The target was Blc, an outer membrane lipoprotein from Bacteroidota. Its binding site spanned several β-strands, the neighbouring loops and a helical stretch near the N-terminus, with a mixture of aromatic, aliphatic and charged side chains.

Target sequence: MDTKKLLIGGGLLLGAAALAYRQLKTIPSGVKAVRPFDVSKFLGEWYEAARFDYLFEKHVDYATAEYSLNDDGSIKVVNRGYNYKKKKQVEAVGRAVFAGDEDEARLKVSFWGPFYSGYNVIAIDDKYKYALVCGRNRHYLWILSRDKNMPDDIAKSYMEKAEQLGFDTSKLIWTTYN

The starting design was a two-helix minibinder of 65 residues: MTKDEVESEIFTLKQGMNIVYDIFRDLIIYAENKGDPKLLKSVLDQLAAVSKIMFDRLDELEGML

Predicted starting complex, target first:
């Protein structure tokens, strides 16, 4: 990405109204992010046990996410996966910031330009091993695990919570690890 | 840039395209709920401009493969 073209065409030229609108809508109505949340326990690598498939991420398997702190206190996001159609490993680097208080797991993430999407931890266990994550609306849902094999009872519990919150869990695509 | 680096940049750009698409979906709901047409037009104009930049970058990256 040409940084000069991004700055000219990006948020500095697009006006405050578009940025304000995007910042005000980061979580679906009626959904609450986990609180209290300790981001330091959330850092490190997560396997993507399941996700909703969406328009621009088809053909990617074995997805992982890695979270670390940047020097400015924002969160570095590294999403990796295997594009099985192109037979190549791929990586996307993004940046996350809290949308509100730092003890609430309601964040916004950007991978390109001035646009952010919602990233909300809506269920997590006491040891930060399994997480249910949603986007800014009910079209985005992820189940994350520190382990390649997620316990069935926890997976069922997270699917039940997602259904109660209005997500269609039949759309989840599950990763099988060998 | 290696071919592997080009593919990862395309993947990054696609993550951005997913975000842009998500904003369009919210704008449809905003319009259906009789939202402010001046704000709607302003955001749509910005998204159109950014979408052109994203397509130009995608074309550039594909030329490197």
């Amino acid at each position: 990405m040409d940084t000069k073209k991004l700055l000219i065409g990006g948020g500095l030229l697009l006006g405050a109204a578009a940025l304000a609108y995007r910042q005000l809508k980061t979580i679906p109505s009626g959904v609450k992010a986990v609180r209290p949340f300790d981001v330091s326990k959330f850092l490190g690598e997560w396997y993507e046990a399941a996700r909703f498939d969406y328009l621009f991420e088809k053909h990617v398997d074995y997805a992982t996410a890695e979270y670390s702190l940047n020097d400015d206190g924002s969160i570095k996001v590294v999403n990796r996966g295997y594009n099985y159609k192109k037979k190549k490993q791929v990586e996307a680097v993004g940046r996350a910031v809290f949308a509100g208080d730092e003890d609430e797991a309601r964040l916004k993430v950007s991978f390109w330009g001035p646009f952010y999407s919602g990233y909300n931890v809506i269920a997590i266990d006491d040891k930060y091993k399994y997480a249910l994550v949603c986007g800014r609306n009910r079209h985005y849902l992820w189940i994350l695990s520190r382990d390649k094999n997620m316990p069935d009872d926890i997976a069922k519990s997270y699917m039940e919570k997602a259904e109660q919150l209005g997500f269609d869990t039949s759309k989840l695509i599950w990763t099988t690890y060998n | 840039m290696t071919k592997d680096e080009v593919e990862s940049e395309i993947f990054t750009l696609k993550q951005g395209m997913n975000i842009v698409y998500d904003i369009f979906r919210d704008l449809i709901i905003y319009a259906e709920n009789k939202g402010d047409p001046k704000l709607l037009k302003s955001v749509l104009d910005q998204l159109a401009a950014v979408s052109k930049i994203m397509f130009d970058r995608l074309d550039e990256l594909e030329g490197m493969l």

Every structure and outcome here was computed, with binding predicted from modelled interfaces and never measured. Each round made its swaps on the current lead, the best design up to that point, and was compared with it.

Round 1 paired Asp22→Gln with Leu39→Val, and predicted affinity was essentially unchanged. On the binder's first helix, Asp22 had formed a salt bridge with target Arg136 and a hydrogen bond to Asn137. Neutral glutamine gave up both, but hydrogen-bonded to target Ser117 and still rested against Arg136 and Tyr140. On the second helix, Val39 reached target Ala20, where leucine had made no steady contact. Gains and losses may have cancelled, and the starting design stayed.

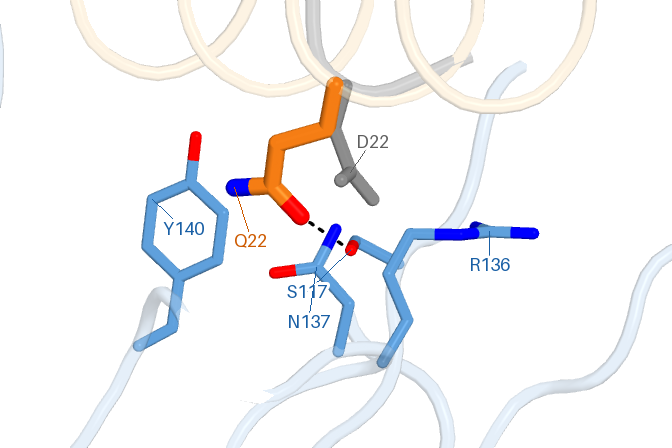
Asp22→Gln near target Ser117, Arg136, Asn137 and Tyr140, with the old side chain in gray, the new one in orange and target residues in blue. Each close-up shows one of several predicted models, with close polar atoms joined by dashes; the text goes by what most predictions agree on, which may be fewer bonds.

Round 2 tried Leu13→Tyr, which was neither a better nor a poorer predicted binder. The first-helix leucine had lain against target Trp112. The variant could not be placed confidently on the target, so whether tyrosine kept that contact was unclear. It was not adopted.

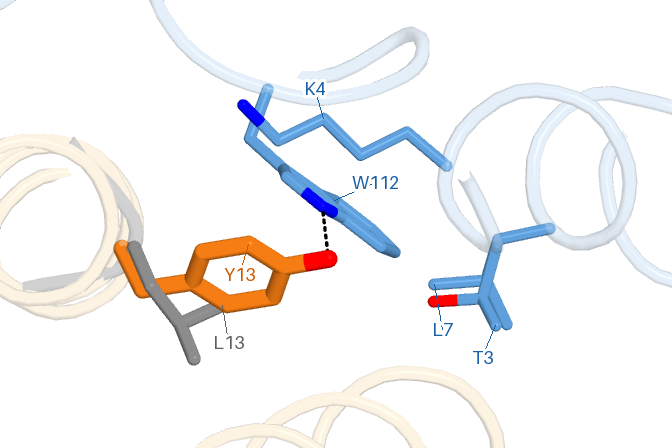
Leu13→Tyr with target Trp112, Thr3, Lys4 and Leu7.

In round 3, Asp4→Thr and Lys14→Arg together gave a predicted loss. Binder Asp4 had made a salt bridge with target Lys88, which threonine cannot do. Binder Lys14 sat near the like-charged target Lys86, and arginine retained that positive charge. Losing the bridge was a plausible cause, but no reliable pose emerged and neither swap was tested alone.

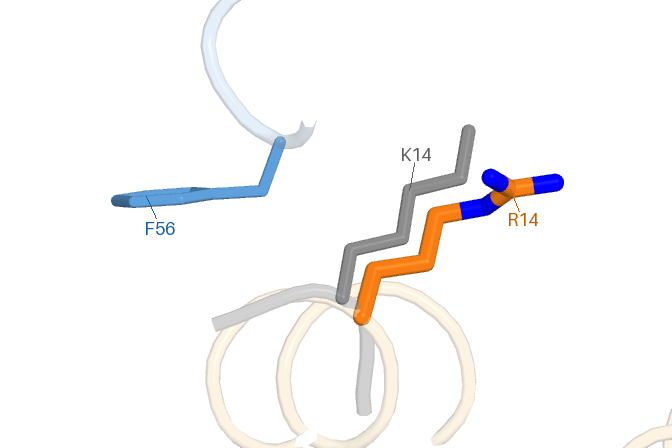
Lys14→Arg beside target Phe56.

Round 4 combined Phe11→Leu with Arg25→Lys and underperformed in silico. Binder Phe11 had covered target Glu57, Val90, Glu91 and Ala92, while binder Arg25 hydrogen-bonded to target His139. Leucine offers less surface than phenylalanine, and lysine fewer hydrogen-bond donors than arginine. Either could have mattered, though the modelled pose was too uncertain to tell.

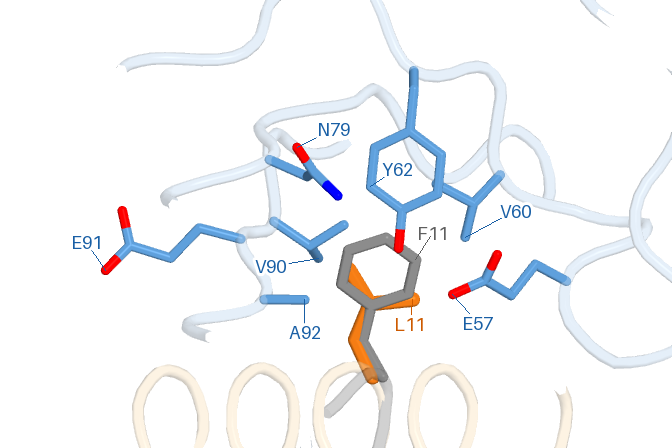
Phe11→Leu among target Glu57, Val60, Asn79, Val90, Glu91 and Ala92.

Asn18→His and Val20→Thr, in round 5, left predicted binding about level. Binder Asn18 had touched target Phe56 and hydrogen-bonded to its backbone, whereas binder Val20 only grazed target Phe115. With no dependable model of the new contacts, the result went unexplained. The starting design remained the current lead.

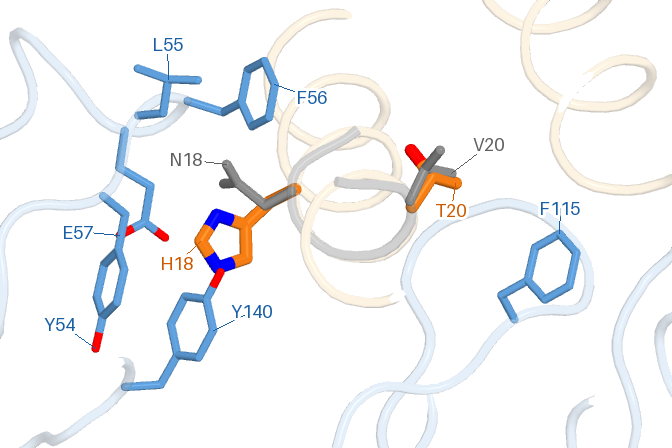
Asn18→His and Val20→Thr near target Tyr54, Leu55, Phe56, Glu57, Phe115 and Tyr140.

Round 6 introduced Ile23→Thr and Val50→Thr, and predicted affinity increased. On the first helix, position 23 kept its contact with target Phe115 and traded target Arg22 for Tyr21. On the second, position 50 also kept Phe115 but left target Trp112. Elsewhere, binder Asn18 gained a hydrogen bond to the backbone of target Leu55 and binder Tyr30 reached target Leu24, although binder Asp22 lost its bridge to Arg136.

Threonine is branched like the residues it replaced, but more polar, and the pair may have let the helices settle differently. Neither swap could claim the credit alone, and both went into the current lead.

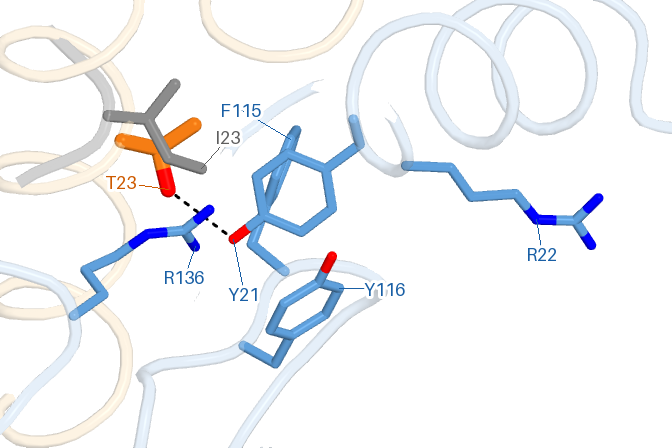
Ile23→Thr with target Tyr21, Arg22, Phe115, Tyr116 and Arg136.

Round 7 made a single swap, Ile19→Leu, and produced a poorer predicted binder. Both side chains sat against target Phe115, Tyr116 and Ser117, but further along the first helix Thr12 lost touch with target Phe111. Since leucine and isoleucine are isomers that branch at different carbons, the likely issue was shape, with a small change in fit carrying along the helix.

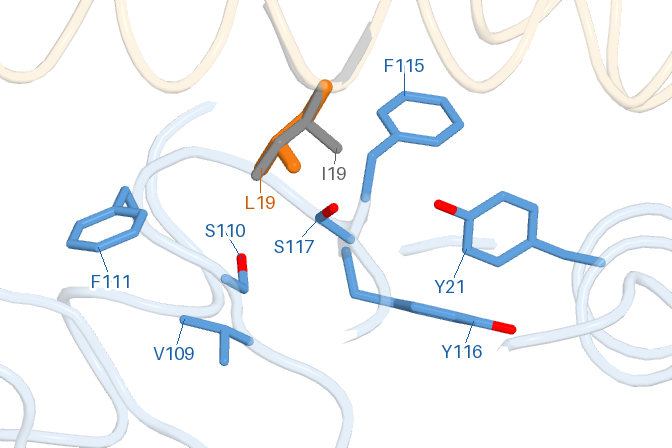
Ile19→Leu among target Val109, Phe111, Phe115, Tyr116 and Ser117.

In round 8, Lys14→Asn with Met17→Leu made little predicted difference. In the current lead, binder Lys14 now formed a salt bridge with target Glu57. Asparagine substituted a hydrogen bond, and both first-helix positions stayed against target Phe56. These similar contacts probably accounted for the tie, and neither swap was kept.

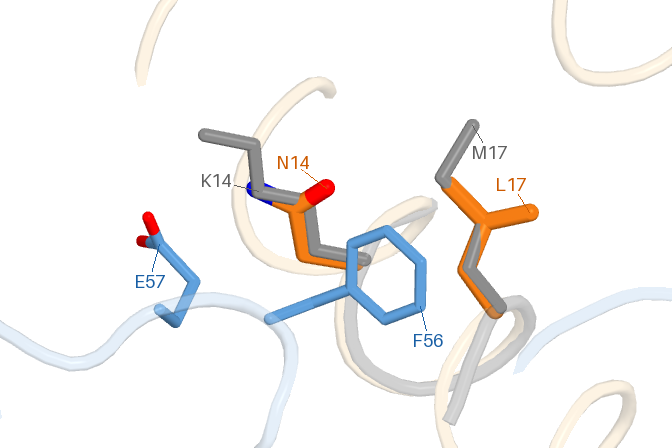
Lys14→Asn and Met17→Leu beside target Phe56 and Glu57.

Round 9 tested Phe11→Arg, for a large predicted gain. Phenylalanine had simply leaned on target Glu57. Arginine formed a salt bridge with it while still lying across target Val90, Glu91 and Ala92. Nearby, binder Thr12 gained a hydrogen bond to the backbone of target Val93, and binder Gln15 and Ile19 reached target Ala92 and Val109, respectively. Some packing was lost, including against target Arg136.

Arginine seemed suited to this spot because its long stem could cover the strand while its charged tip met the acid, something neither phenylalanine nor leucine could offer. This design became the current lead.

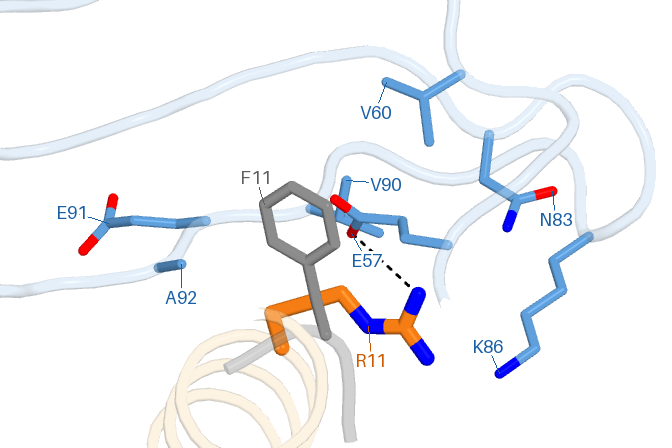
Phe11→Arg with target Glu57, Val60, Lys86, Val90, Glu91 and Ala92.

With Val20→Tyr and Arg25→Pro in round 10, predicted affinity decreased. Binder Val20 had by now settled against target Trp112 and Phe115, and tyrosine kept only Phe115. Proline lost the contact that binder Arg25 made with target His139. It also lacks the backbone NH that a helix uses for hydrogen bonding, so it may have distorted the first helix. New hydrogen bonds from binder Asp22 and Thr23 did not rescue the pair.

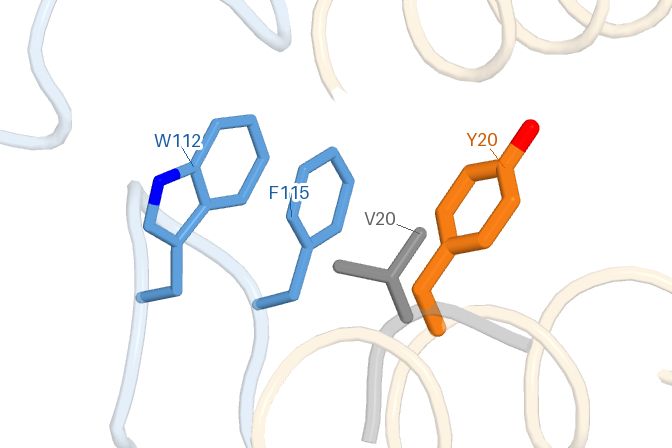
Val20→Tyr beside target Trp112 and Phe115.

Round 11 tried Leu39→Gln, which gave a far poorer predicted binder. In the current lead, this second-helix leucine rested on Ala16 and Ala20 of the target's N-terminal helix. The variant had no trustworthy pose, but a polar amide would be expected to match those methyl groups badly. That reading fitted the earlier tolerance of nonpolar valine, albeit in a different background.

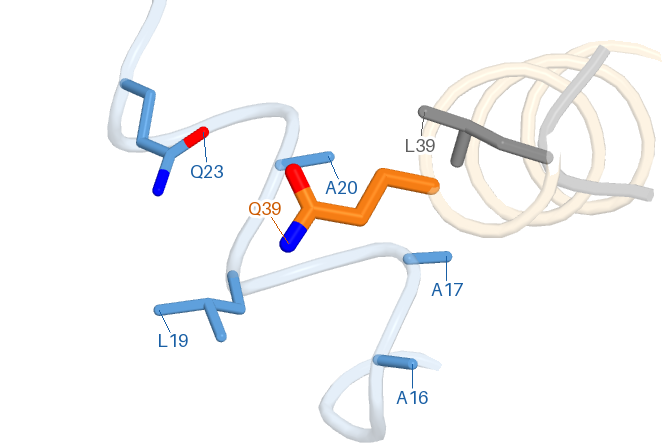
Leu39→Gln near target Ala16, Ala17, Leu19, Ala20 and Gln23.

Round 12 brought Leu39→Met together with Val43→Phe, and the predicted loss was large. Binder Leu39 had contacted target Ala16 and Ala20, and binder Val43 had just brushed target Ala17. Both replacements were hydrophobic, so greasiness alone was apparently not enough. The longer methionine or the bulky ring may have crowded the target helix, though the uncertain pose could not confirm either.

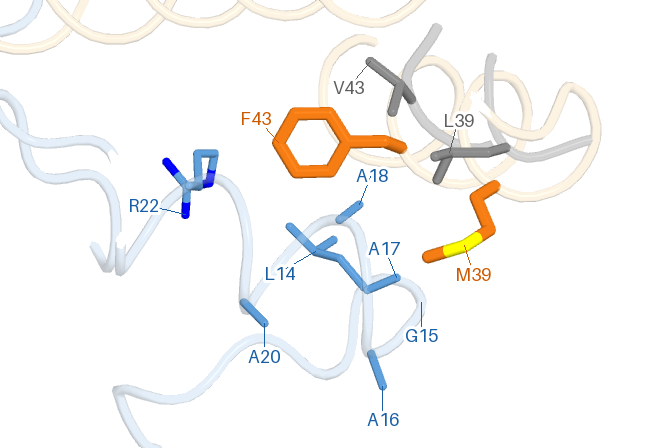
Leu39→Met and Val43→Phe near target Leu14, Ala16, Ala17 and Ala20.

In round 13, Ser8→Asn plus Asn18→Asp outperformed the current lead in silico. Binder Ser8 had made only glancing contact with target Glu91, whereas the longer asparagine packed against it and hydrogen-bonded to its backbone. At binder position 18, aspartate kept asparagine's hydrogen bonds to the backbone of target Leu55 and Phe56, and added bonds to the Glu57 backbone and to Tyr140. Binder Gln15 also gained one to target Asn79.

A carboxylate accepts hydrogen bonds through both oxygens, which probably suited the backbone NH groups of this loop. The two contributions were not separated, and both swaps were carried forward.

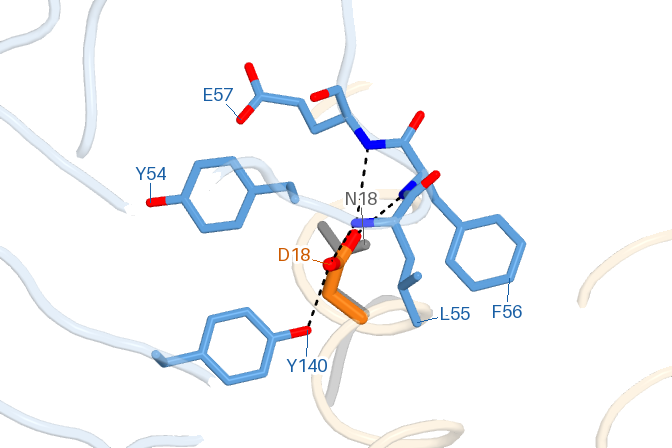
Asn18→Asp with target Tyr54, Leu55, Phe56, Glu57 and Tyr140.

Phe24→Tyr, in round 14, had no clear effect on predicted affinity. The first-helix ring stayed on target Phe115 but left target Leu13, and binder Tyr30 and Gln46 each lost a packing contact. The added hydroxyl found no evident partner, and the contacts did not explain why those losses cost so little. Phenylalanine stayed.

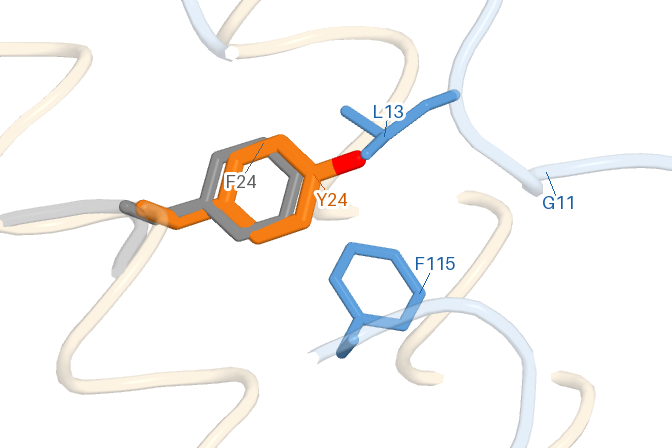
Phe24→Tyr near target Gly11, Leu13 and Phe115.

Round 15 combined Arg11→Phe with Thr50→Tyr and gave a poorer predicted binder. In the current lead, binder Arg11 bridged to target Glu57 and hydrogen-bonded to the backbone of Asn79 and Val90. Phenylalanine kept the strand packing but none of those polar links, and binder Lys14 and Gln15 also lost contact with Glu57. Tyr50 touched target Trp112 and Phe115, as threonine by then did. Given round 9, removing arginine was the likelier cause.

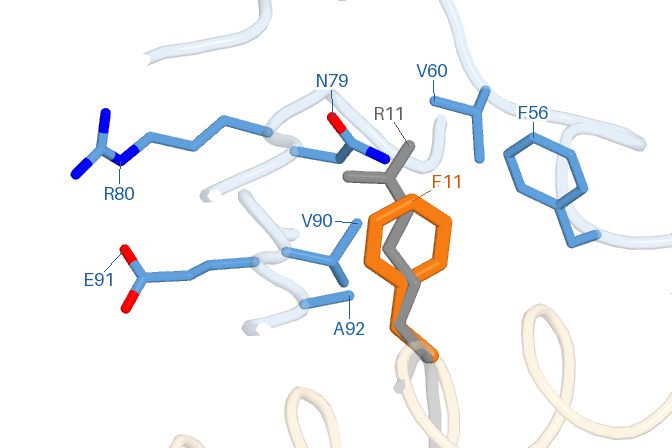
Arg11→Phe among target Phe56, Val60, Asn79, Val90, Glu91 and Ala92.

Round 16 paired Arg11→Phe with Gln46→Ser, and predicted affinity fell sharply. Binder position 11 again lost its salt bridge and backbone hydrogen bonds. On the second helix, Gln46 had packed against target Leu13 and Leu14 and hydrogen-bonded to the Leu14 backbone, while the shorter serine touched only target Ala17. The steeper drop than in round 15 suggested that glutamine's reach mattered, although the two designs also differed at position 50.

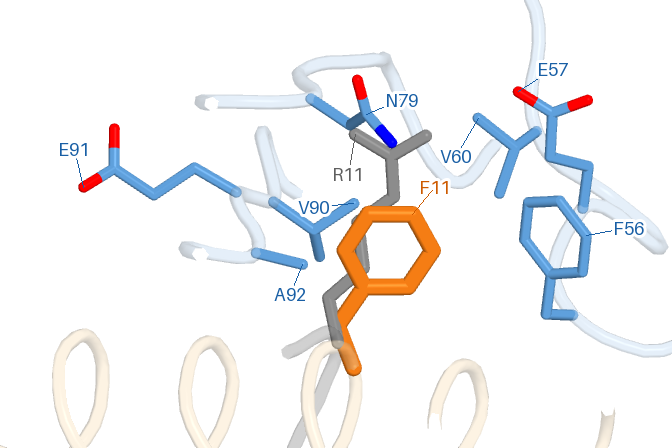
Arg11→Phe with target Phe56, Glu57, Val60, Asn79, Val90, Glu91 and Ala92.

The best design overall came from round 13 and carried Ser8→Asn, Phe11→Arg, Asn18→Asp, Ile23→Thr and Val50→Thr. It was a far better predicted binder than the start, with a confidently modelled interface.

Final sequence: MTKDEVENEIRTLKQGMDIVYDTFRDLIIYAENKGDPKLLKSVLDQLAATSKIMFDRLDELEGML

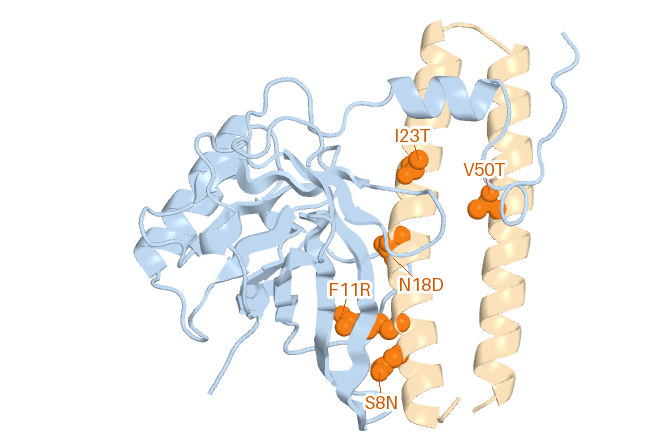
The whole final complex, with the target in pale blue, the binder in pale orange and side chains that differ from the start as orange spheres.

For this target, the predictions favored polar anchors along the binder's first helix, supported by closely fitted hydrophobic packing. The clearest preference was arginine at binder position 11, pairing with target Glu57 while lying along the strand from Val90 to Ala92. Asparagine at 8 and aspartate at 18, both bonding to target backbone, were favored as a pair, as were threonines at 23 and 50.

Around target Trp112 and Phe115, the models favored keeping the binder's branched Ile19 and, less certainly, its compact Val20. Against the target's N-terminal stretch, they favored a nonpolar leucine at binder position 39 and probably a glutamine at 46, long enough to reach the Leu14 backbone. The predictions argued against giving up Arg11, putting leucine at 19 or placing a polar amide at 39. On the weaker evidence of paired swaps, they also discouraged removing the acid at 4, bulky rings at 20 and 43, and proline within the first helix.